# Side-chain edits in a minibinder against bacterial purine nucleoside phosphorylase

The target was a bacterial purine nucleoside phosphorylase: MHDWHWHDWHGMSYLTCSLLHGFEHGFFTRQFAPRQPADLTLTLAPQARPLHVKQVHGNRVLSTTEVWAAATTAADESGLPQADGGVTTGALEAAWVCSADCVPALIADVATGQVAAVHAGWRGTALEIVPVAIARLQEQGSQLADLRVALGPAIAGEVYQVSTTVAAAVGATVLPEFAERGYAPSADPKPQDPSRDAPEPTGTRLPAESIEAVLEALWTLPTPPLHPDPQPGRVRLDVRRVNQLQLLNLGLLPEQVAIAPYCTFQTPEHFFSYRRERLKQVQWSGIVSH

The starting minibinder was: MSEKDKVFEKLAKALKEFLIENGYGSKVPKVLFEASVLYYDPPEEYDELLDSLDDEEFFQFIVNLFIEVMSAKGIRDPELYEKFEKRMREVAQ

Predicted starting complex, target first:
């Protein structure tokens, strides 16, 4: 049972999750723009040191130690290392990510007090960034049973149109038969066409039957991470549901994972949405370690 | 096929050969599948980077993409990644 609570801070609203009780955290709203992690950390824990990265839609997750070492060597305009998540290594460190439709995941280890913040769009989800963040916590001694994961406001599956190819790549991550081998469960073995002199497929293109087989398997799941779309070659993808499934497959129990009941696209009073506005405006989500 | 797409396909072929040489042949289908989707359908919400990259930036983008996919598919070896980047540099010359 996971309750989501709105908090007021000087007339501005931010959201917390009961699953992360005991940790100062927040999924902040557009009302806080243009505040940055340094200012937002003052709202949560004035003594905490903020951490964030230059997000690039990958699966790299950096520790606070790695961010500080890489930032001293960075020469680009931001001065920040490229990654899409951060894990803490000490007390009173605030890990932050920004989003405008992509999933902000906040992770706490109730035993060690370490935390993580992760930016999971469809690309990062296909690259399994939240499991990567958990692996980084496990390298520091975390146990799966001690983890609590809150998946914050993001674009909802009911409205998030993507290509069937994207949905298959993301969805295959939660299907055991596709995770071990790239086999299609319903594929008939057909003779190879020996007369084809076109460049031998390097394996860089999906055969259409493999995409269809993945989508058919996804539709059979309890609470499928898909919704129909009327446009041919399109489907609607629930990225938070995919991340939840990845976590369950990793061994987390359902009660260790919470999903915010909010769509950034459908809730303009609280959230920026890139899909809705096509502007690079973001909200921040952060969590403070013990 | 664009010049960038031709470079991607050349480097993807080299990735296949590299994986086979280093004992990861069984992972070739899922690695190449994921890399192809991520290259041909980049995120639209945040950044349309590919058109803005010069040749060296594009090369590094593809190498980093392949390393990310290898990591996601259980190939997590920093020394292997260094060897891989060197191989890709040789192929791109």
């Amino acid at each position: 049972m996971h309750d989501w609570h709105w908090h007021d801070w000087h007339g501005m609203s931010y959201l917390t999750c009961s699953l992360l009780h005991g940790f100062e955290h927040g999924f902040f709203t557009r009302q806080f723009a243009p505040r940055q992690p340094a200012d937002l950390t003052l709202t949560l824990a004035p003594q905490a040191r903020p951490l964030h990265v230059k997000q690039v839609h990958g699966n790299r997750v950096l520790s606070t130690t790695e961010v500080w070492a890489a930032a001293t060597t960075a020469a680009d305009e931001s001065g920040l290392p490229q990654a899409d998540g951060g894990v803490t290594t000490g007390a009173l460190e605030a890990a932050w990510v920004c989003s405008a439709d992509c999933v902000p995941a906040l992770i706490a280890d109730v035993a060690t007090g370490q935390v993580a913040a992760v930016h999971a769009g469809w690309r990062g989800t296909a690259l399994e960034i939240v499991p990567v963040a958990i692996a980084r916590l496990q390298e520091q001694g975390s146990q799966l049973a001690d983890l609590r994961v809150a998946l914050g406001p993001a674009i909802a599956g009911e409205v998030y149109q993507v290509s069937t190819t994207v949905a298959a790549a993301v969805g295959a991550t939660v299907l055991p038969e596709f995770a071990e081998r790239g086999y299609a469960p319903s594929a008939d073995p057909k003779p190879q066409d020996p007369s084809r002199d076109a460049p031998e497929p390097t394996g860089t293109r999906l055969p259409a039957e493999s995409i269809e087989a993945v989508l058919e398997a996804l539709w059979t799941l309890p609470t499928p991470p898909l919704h129909p779309d009327p446009q041919p070659g399109r489907v609607r993808l629930d990225v938070r549901r995919v991340n939840q499934l990845q976590l369950l497959n990793l061994g987390l129990l359902p009660e260790q994972v919470a999903i915010a009941p909010y769509c950034t696209f459908q809730t303009p009073e609280h959230f920026f949405s890139y899909r809705r506005e096509r502007l690079k405006q973001v909200q921040w989500s952060g969590i403070v370690s013990h | 096929m664009s010049e960038k797409d031709k470079v991607f396909e050349k480097l993807a072929k080299a990735l296949k050969e590299f994986l086979i040489e280093n004992g990861y042949g069984s992972k070739v289908p899922k690695v190449l599948f994921e890399a192809s989707v991520l290259y041909y359908d980049p995120p639209e919400e945040y950044d349309e980077l590919l058109d803005s990259l010069d040749d060296e930036e594009f090369f590094q983008f593809i190498v980093n993409l392949f390393i990310e996919v290898m990591s996601a598919k259980g190939i997590r070896d920093p020394e292997l990644y260094e060897k891989f980047e060197k191989r890709m540099r040789e192929v791109a010359q």

All structures and binding effects here were predicted by a model, and experiments might show otherwise.

Candidate 1. Introducing D41E into the binder greatly raised its predicted affinity. In a binder loop, D41 had rested against target W122 and V166. E41 kept those contacts, reached target T165, and formed a hydrogen bond to S163 and a backbone hydrogen bond to R123. The extra methylene probably brought the carboxylate within reach of a polar partner, although the whole binder also shifted. This candidate became the incumbent, the best design so far and the basis for the next edit.

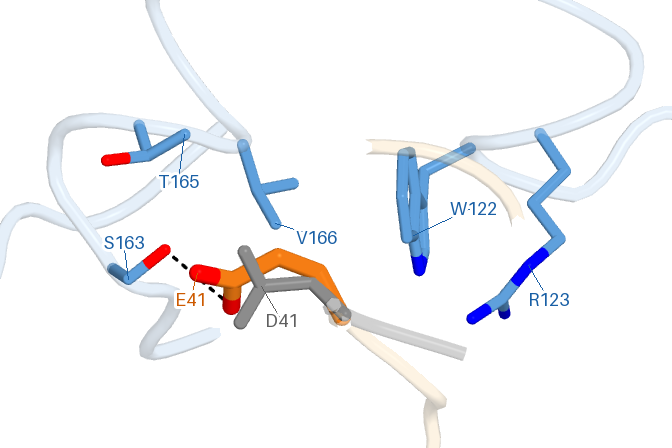
Binder edit D41E, with the old side chain in gray, the new one in orange, and target W122, R123, S163, T165 and V166 in blue. Only one of the repeated predictions is pictured each time, with dashes for its possible hydrogen bonds; the discussion ignores those that don't recur across predictions.

Candidate 2. The V69F variant's affinity was estimated to be far lower than the incumbent's. V69, on binder helix 4, had only grazed target L127, and the variant could not be placed reliably on the target. The ring may have been too bulky, but no dependable contacts were available to show this. V69 was retained.

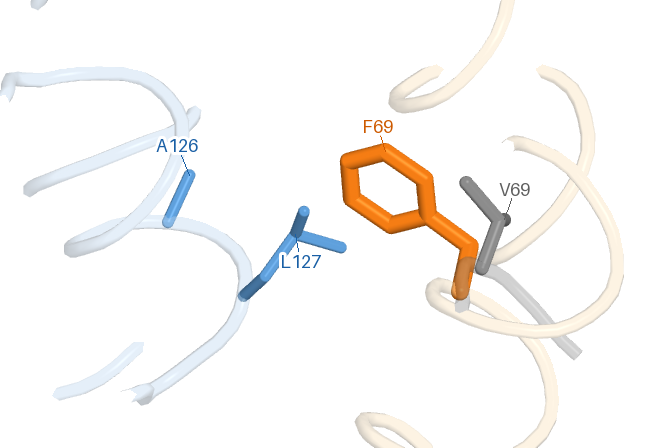
Binder edit V69F beside target A126 and L127.

Candidate 3. As modelled, E41L made binding much weaker. Leucine touched only target T165, giving up the packing against W122 and V166 and the hydrogen bonds to S163 and R123. Binder V37 also lost target W122. Since aspartate and leucine both fared worse than glutamate, the position appeared to need reach and a polar tip together. E41 stayed.

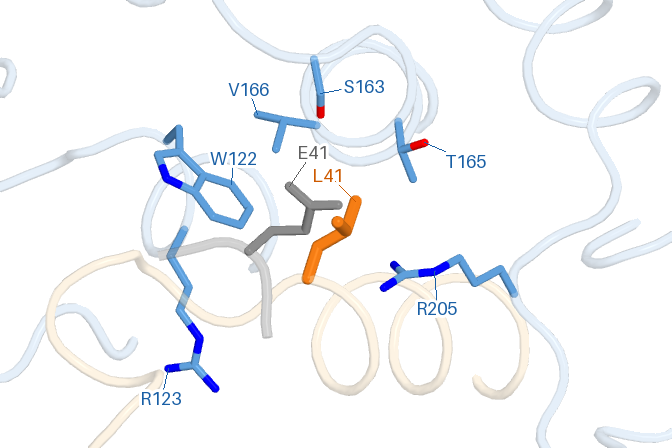
Binder edit E41L among target W122, R123, S163, T165 and V166.

Candidate 4. Introducing L38F sharply lowered the predicted affinity. From binder helix 2, L38 had nestled against target W122, R123 and L127, with a backbone hydrogen bond to R123. The variant yielded no trustworthy bound arrangement, so a poor fit of the rigid ring could only be inferred. The edit was dropped.

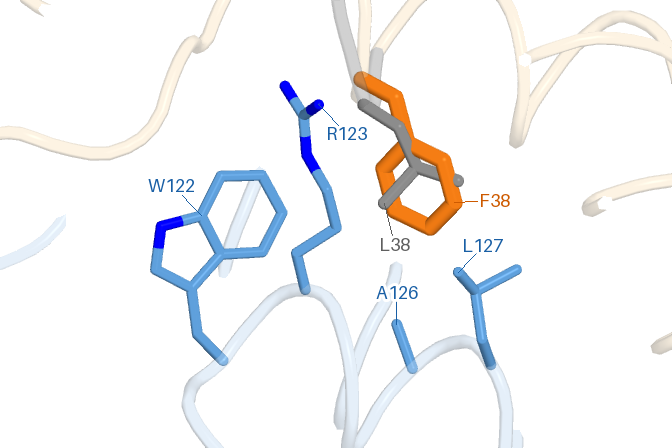
Binder edit L38F with target W122, R123, A126 and L127.

Candidate 5. The E34L variant's affinity was estimated to be far higher than the incumbent's. On binder helix 2, both side chains only brushed target A126, L127 and A169. The binder shifted, however, bringing its F33 against target A169 and its V37 against target V166 and A169, while its E41 and E48 lost some packing. Removing a charge beside a nonpolar patch plausibly let the helix settle better. E34L was carried forward.

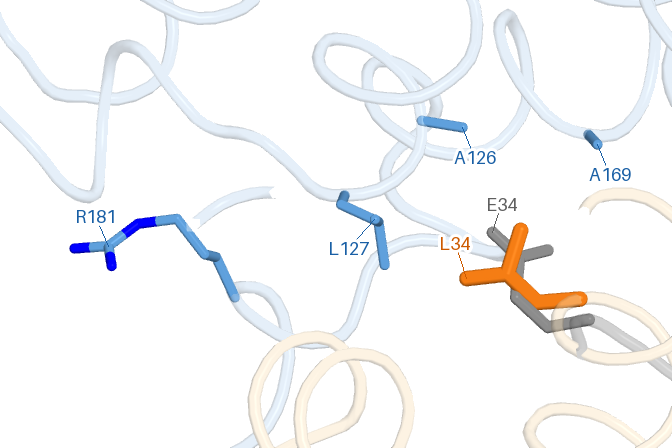
Binder edit E34L near target A126, L127, A169 and R181.

Candidate 6. On this prediction, P43D made binding stronger. The binder's loop proline had leaned on target R123, and aspartate preserved that contact while adding a salt bridge to it. Pairing opposite charges was the likeliest benefit, though an accompanying shift also brought binder L49 onto target V56. This candidate became the incumbent.

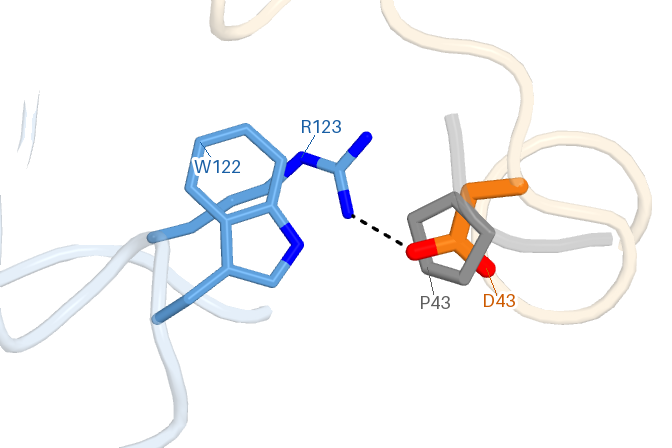
Binder edit P43D beside target W122 and R123.

Candidate 7. Introducing E68H into binder helix 4 lowered the computed affinity. E68 had lain against target G58, N59 and L127 and formed a hydrogen bond to the N59 backbone. Histidine still touched N59 and L127 and bonded to N59, but lost G58. A flexible carboxylate seemed better suited to the backbone of this target loop, and E68 was kept.

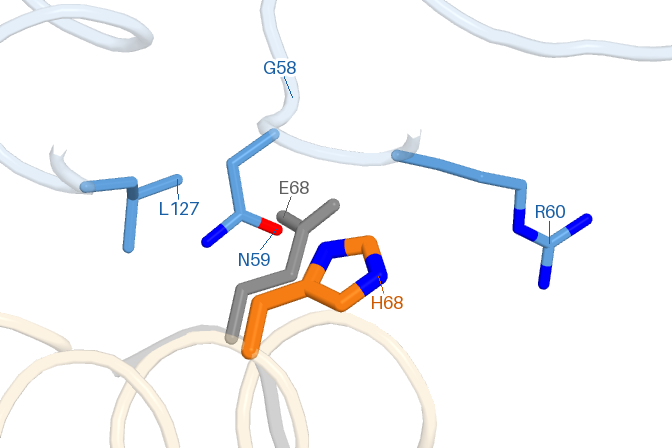
Binder edit E68H with target G58, N59, R60 and L127.

Candidate 8. The E45D variant's affinity was estimated to be close to the incumbent's. On binder helix 3, either acid rested against target Y274, and the shorter one added a backbone hydrogen bond to it. With charge and packing preserved, that bond apparently mattered little. The incumbent stood.

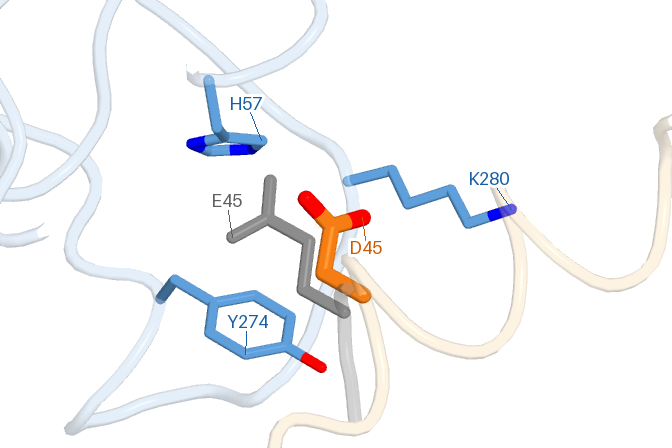
Binder edit E45D near target H57, Y274 and K280.

Candidate 9. D43L was predicted to make binding weaker. The binder loop lost its salt bridge to target R123, and leucine made only glancing contact with that residue and W122. Aspartate had now outperformed both proline and leucine, supporting the inference that its charge was what counted. D43 remained.

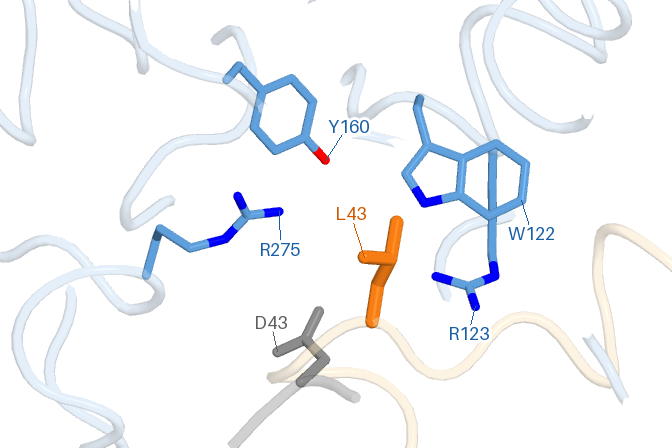
Binder edit D43L with target W122, R123, Y160 and R275.

Candidate 10. Introducing A72G lowered the modelled affinity. A72, on binder helix 4, had pressed against target L127, whereas glycine scarcely reached it, and the binder shifted, trading contacts elsewhere. The missing methyl group probably cost packing, and glycine may also have loosened the helix. The edit was discarded.

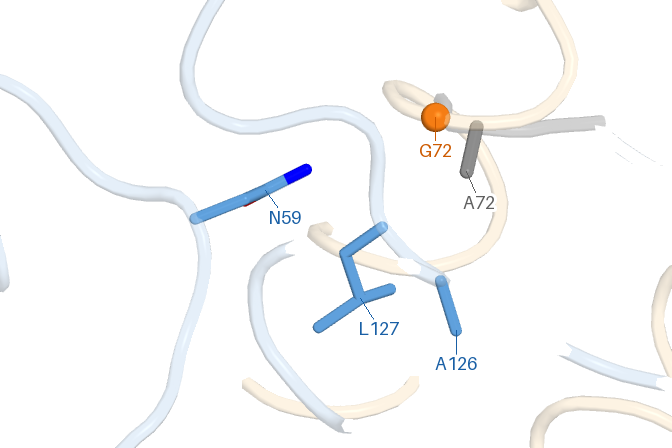
Binder edit A72G beside target N59, A126 and L127.

Candidate 11. The F61L variant's estimated affinity was about that of the incumbent. F61, on binder helix 4, had skimmed target V56, and leucine skimmed target Q82 instead, suggesting a peripheral position. Binder E9 gained contacts with target T202 and G203 without evident benefit. F61 was retained.

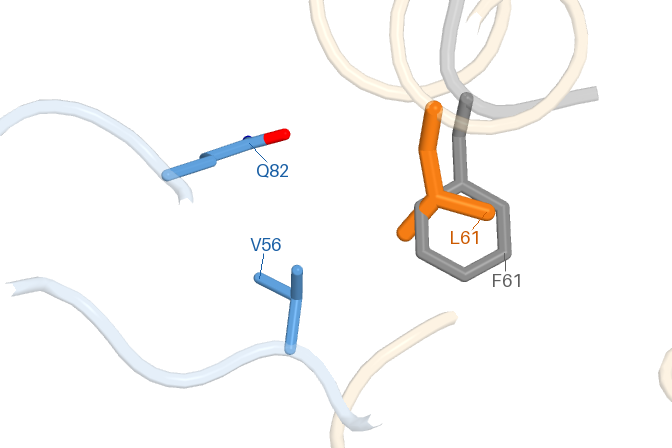
Binder edit F61L near target V56 and Q82.

Candidate 12. On this prediction, E45L/N64Q made binding stronger. On binder helix 3, L45 kept the contact with target Y274 and added K280, perhaps by lying along the lysine's nonpolar stem. On helix 4, the longer Q64 packed against target R60, which N64 had hardly reached. Binder S36 and E44 also gained hydrogen bonds to the target's T204 backbone and Y274, respectively. Neither edit was tested alone, so the credit belonged to the pair, and both entered the incumbent.

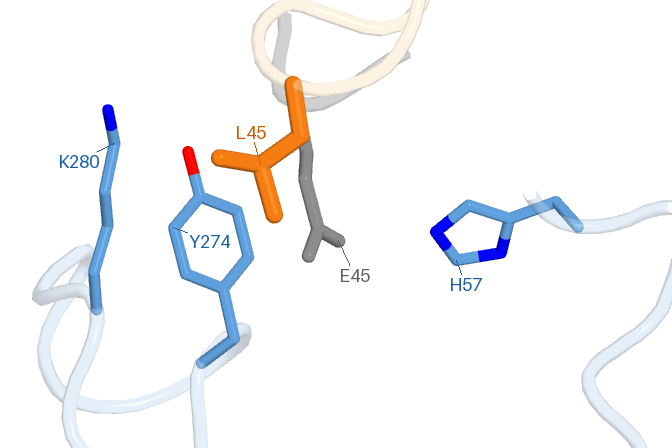
Binder edit E45L with target H57, Y274 and K280.

Candidate 13. Introducing P29K left the predicted affinity about the same. P29, on binder helix 2, had lightly touched target L206. Lysine met target E200 instead, and binder K16 gained a hydrogen bond to that residue's backbone. No salt bridge appeared despite the opposite charges, which may explain the lack of gain. The edit was not kept.

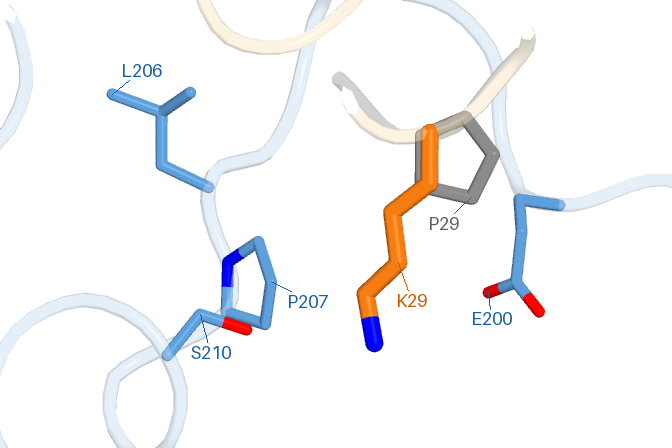
Binder edit P29K near target E200, L206, P207 and S210.

Candidate 14. The G23H variant's affinity was estimated to be similar to the incumbent's. Histidine in this binder loop lay against target P191 and P194, which glycine had only approached, but binder L32 lost its contact with target T204. The gain and loss may have cancelled, and G23 stayed.

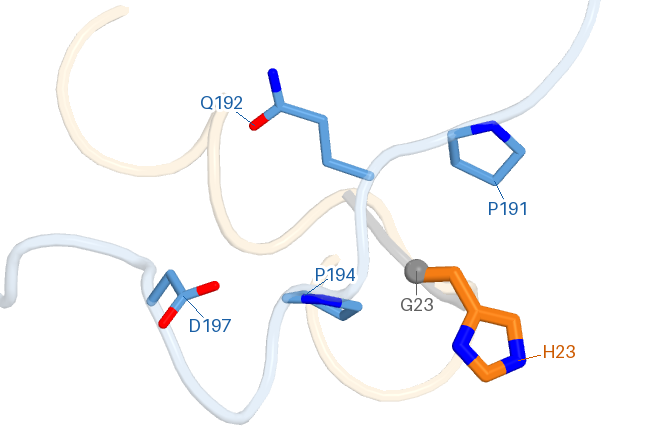
Binder edit G23H beside target P191, Q192, P194 and D197.

Candidate 15. As modelled, L49F made little difference to binding. Leucine and phenylalanine on binder helix 3 both packed against target V56, while the variant lost the hydrogen bond from binder S36 to the target's T204 backbone. Either hydrophobic side chain seemed adequate, and L49 was retained.

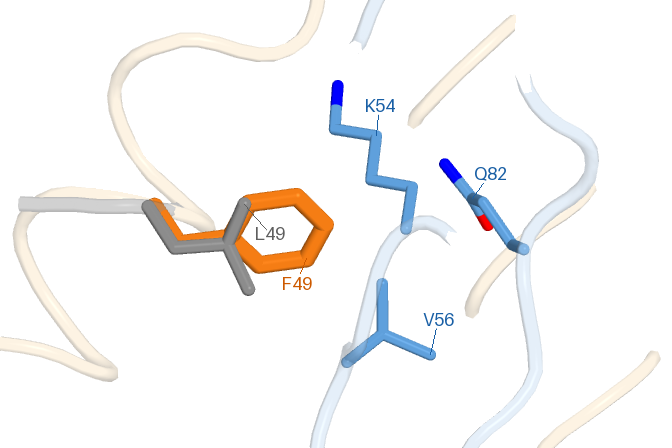
Binder edit L49F with target K54, V56 and Q82.

Candidate 16. Introducing L38F/E48I lowered the predicted affinity. F38 kept the leucine's contacts and added target A126, but binder V37 lost target V166 and A169, and binder E41 lost its backbone hydrogen bond to target R123. On binder helix 3, isoleucine removed the salt bridge from E48 to target K280. L38F had been harmful alone in an earlier incumbent, yet either edit could have contributed here. Neither was adopted.

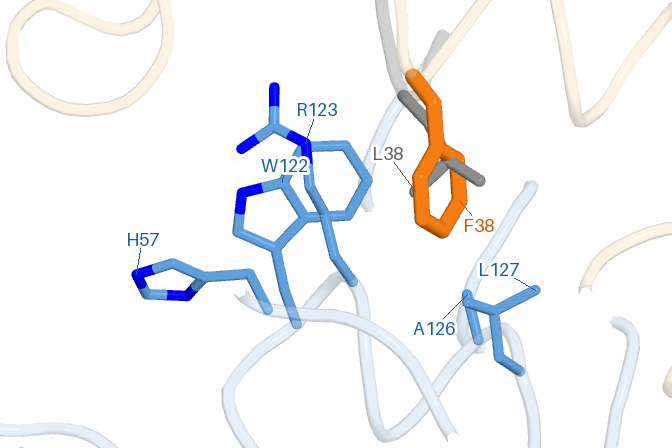
Binder edit L38F among target H57, W122, R123, A126 and L127.

The best design overall was candidate 12, which carried E34L/D41E/P43D/E45L/N64Q and was predicted to bind far more strongly than the start: MSEKDKVFEKLAKALKEFLIENGYGSKVPKVLFLASVLYYEPDELYDELLDSLDDEEFFQFIVQLFIEVMSAKGIRDPELYEKFEKRMREVAQ

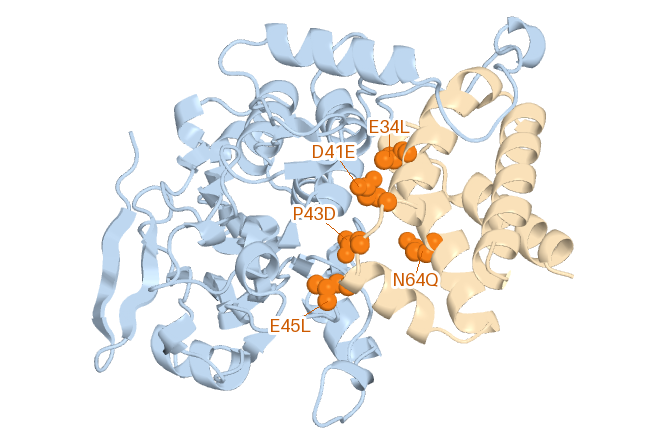
The final complex, with the target in pale blue, the binder in pale orange, and side chains that differ from the start as orange spheres.

Against this target, the predictions favored a nonpolar face on binder helix 2, with F33, V37 and L38 covering the patch around target W122, L127 and A169, and leucine rather than glutamate at neighboring position 34. Around that face they favored well-placed acids: binder E41 reaching target S163, D43 pairing with target R123, and E68 meeting the backbone of target N59. Small nonpolar side chains at binder positions 69 and 72 suited target L127, while binder L45 and Q64 were favored together, against target Y274, K280 and R60.

The predictions argued against phenylalanine at binder positions 38 and 69, leucine at 41 and 43, histidine at 68 and glycine at 72. The edits tried at binder positions 23, 29, 49 and 61 left predicted binding about the same, even where they added contacts.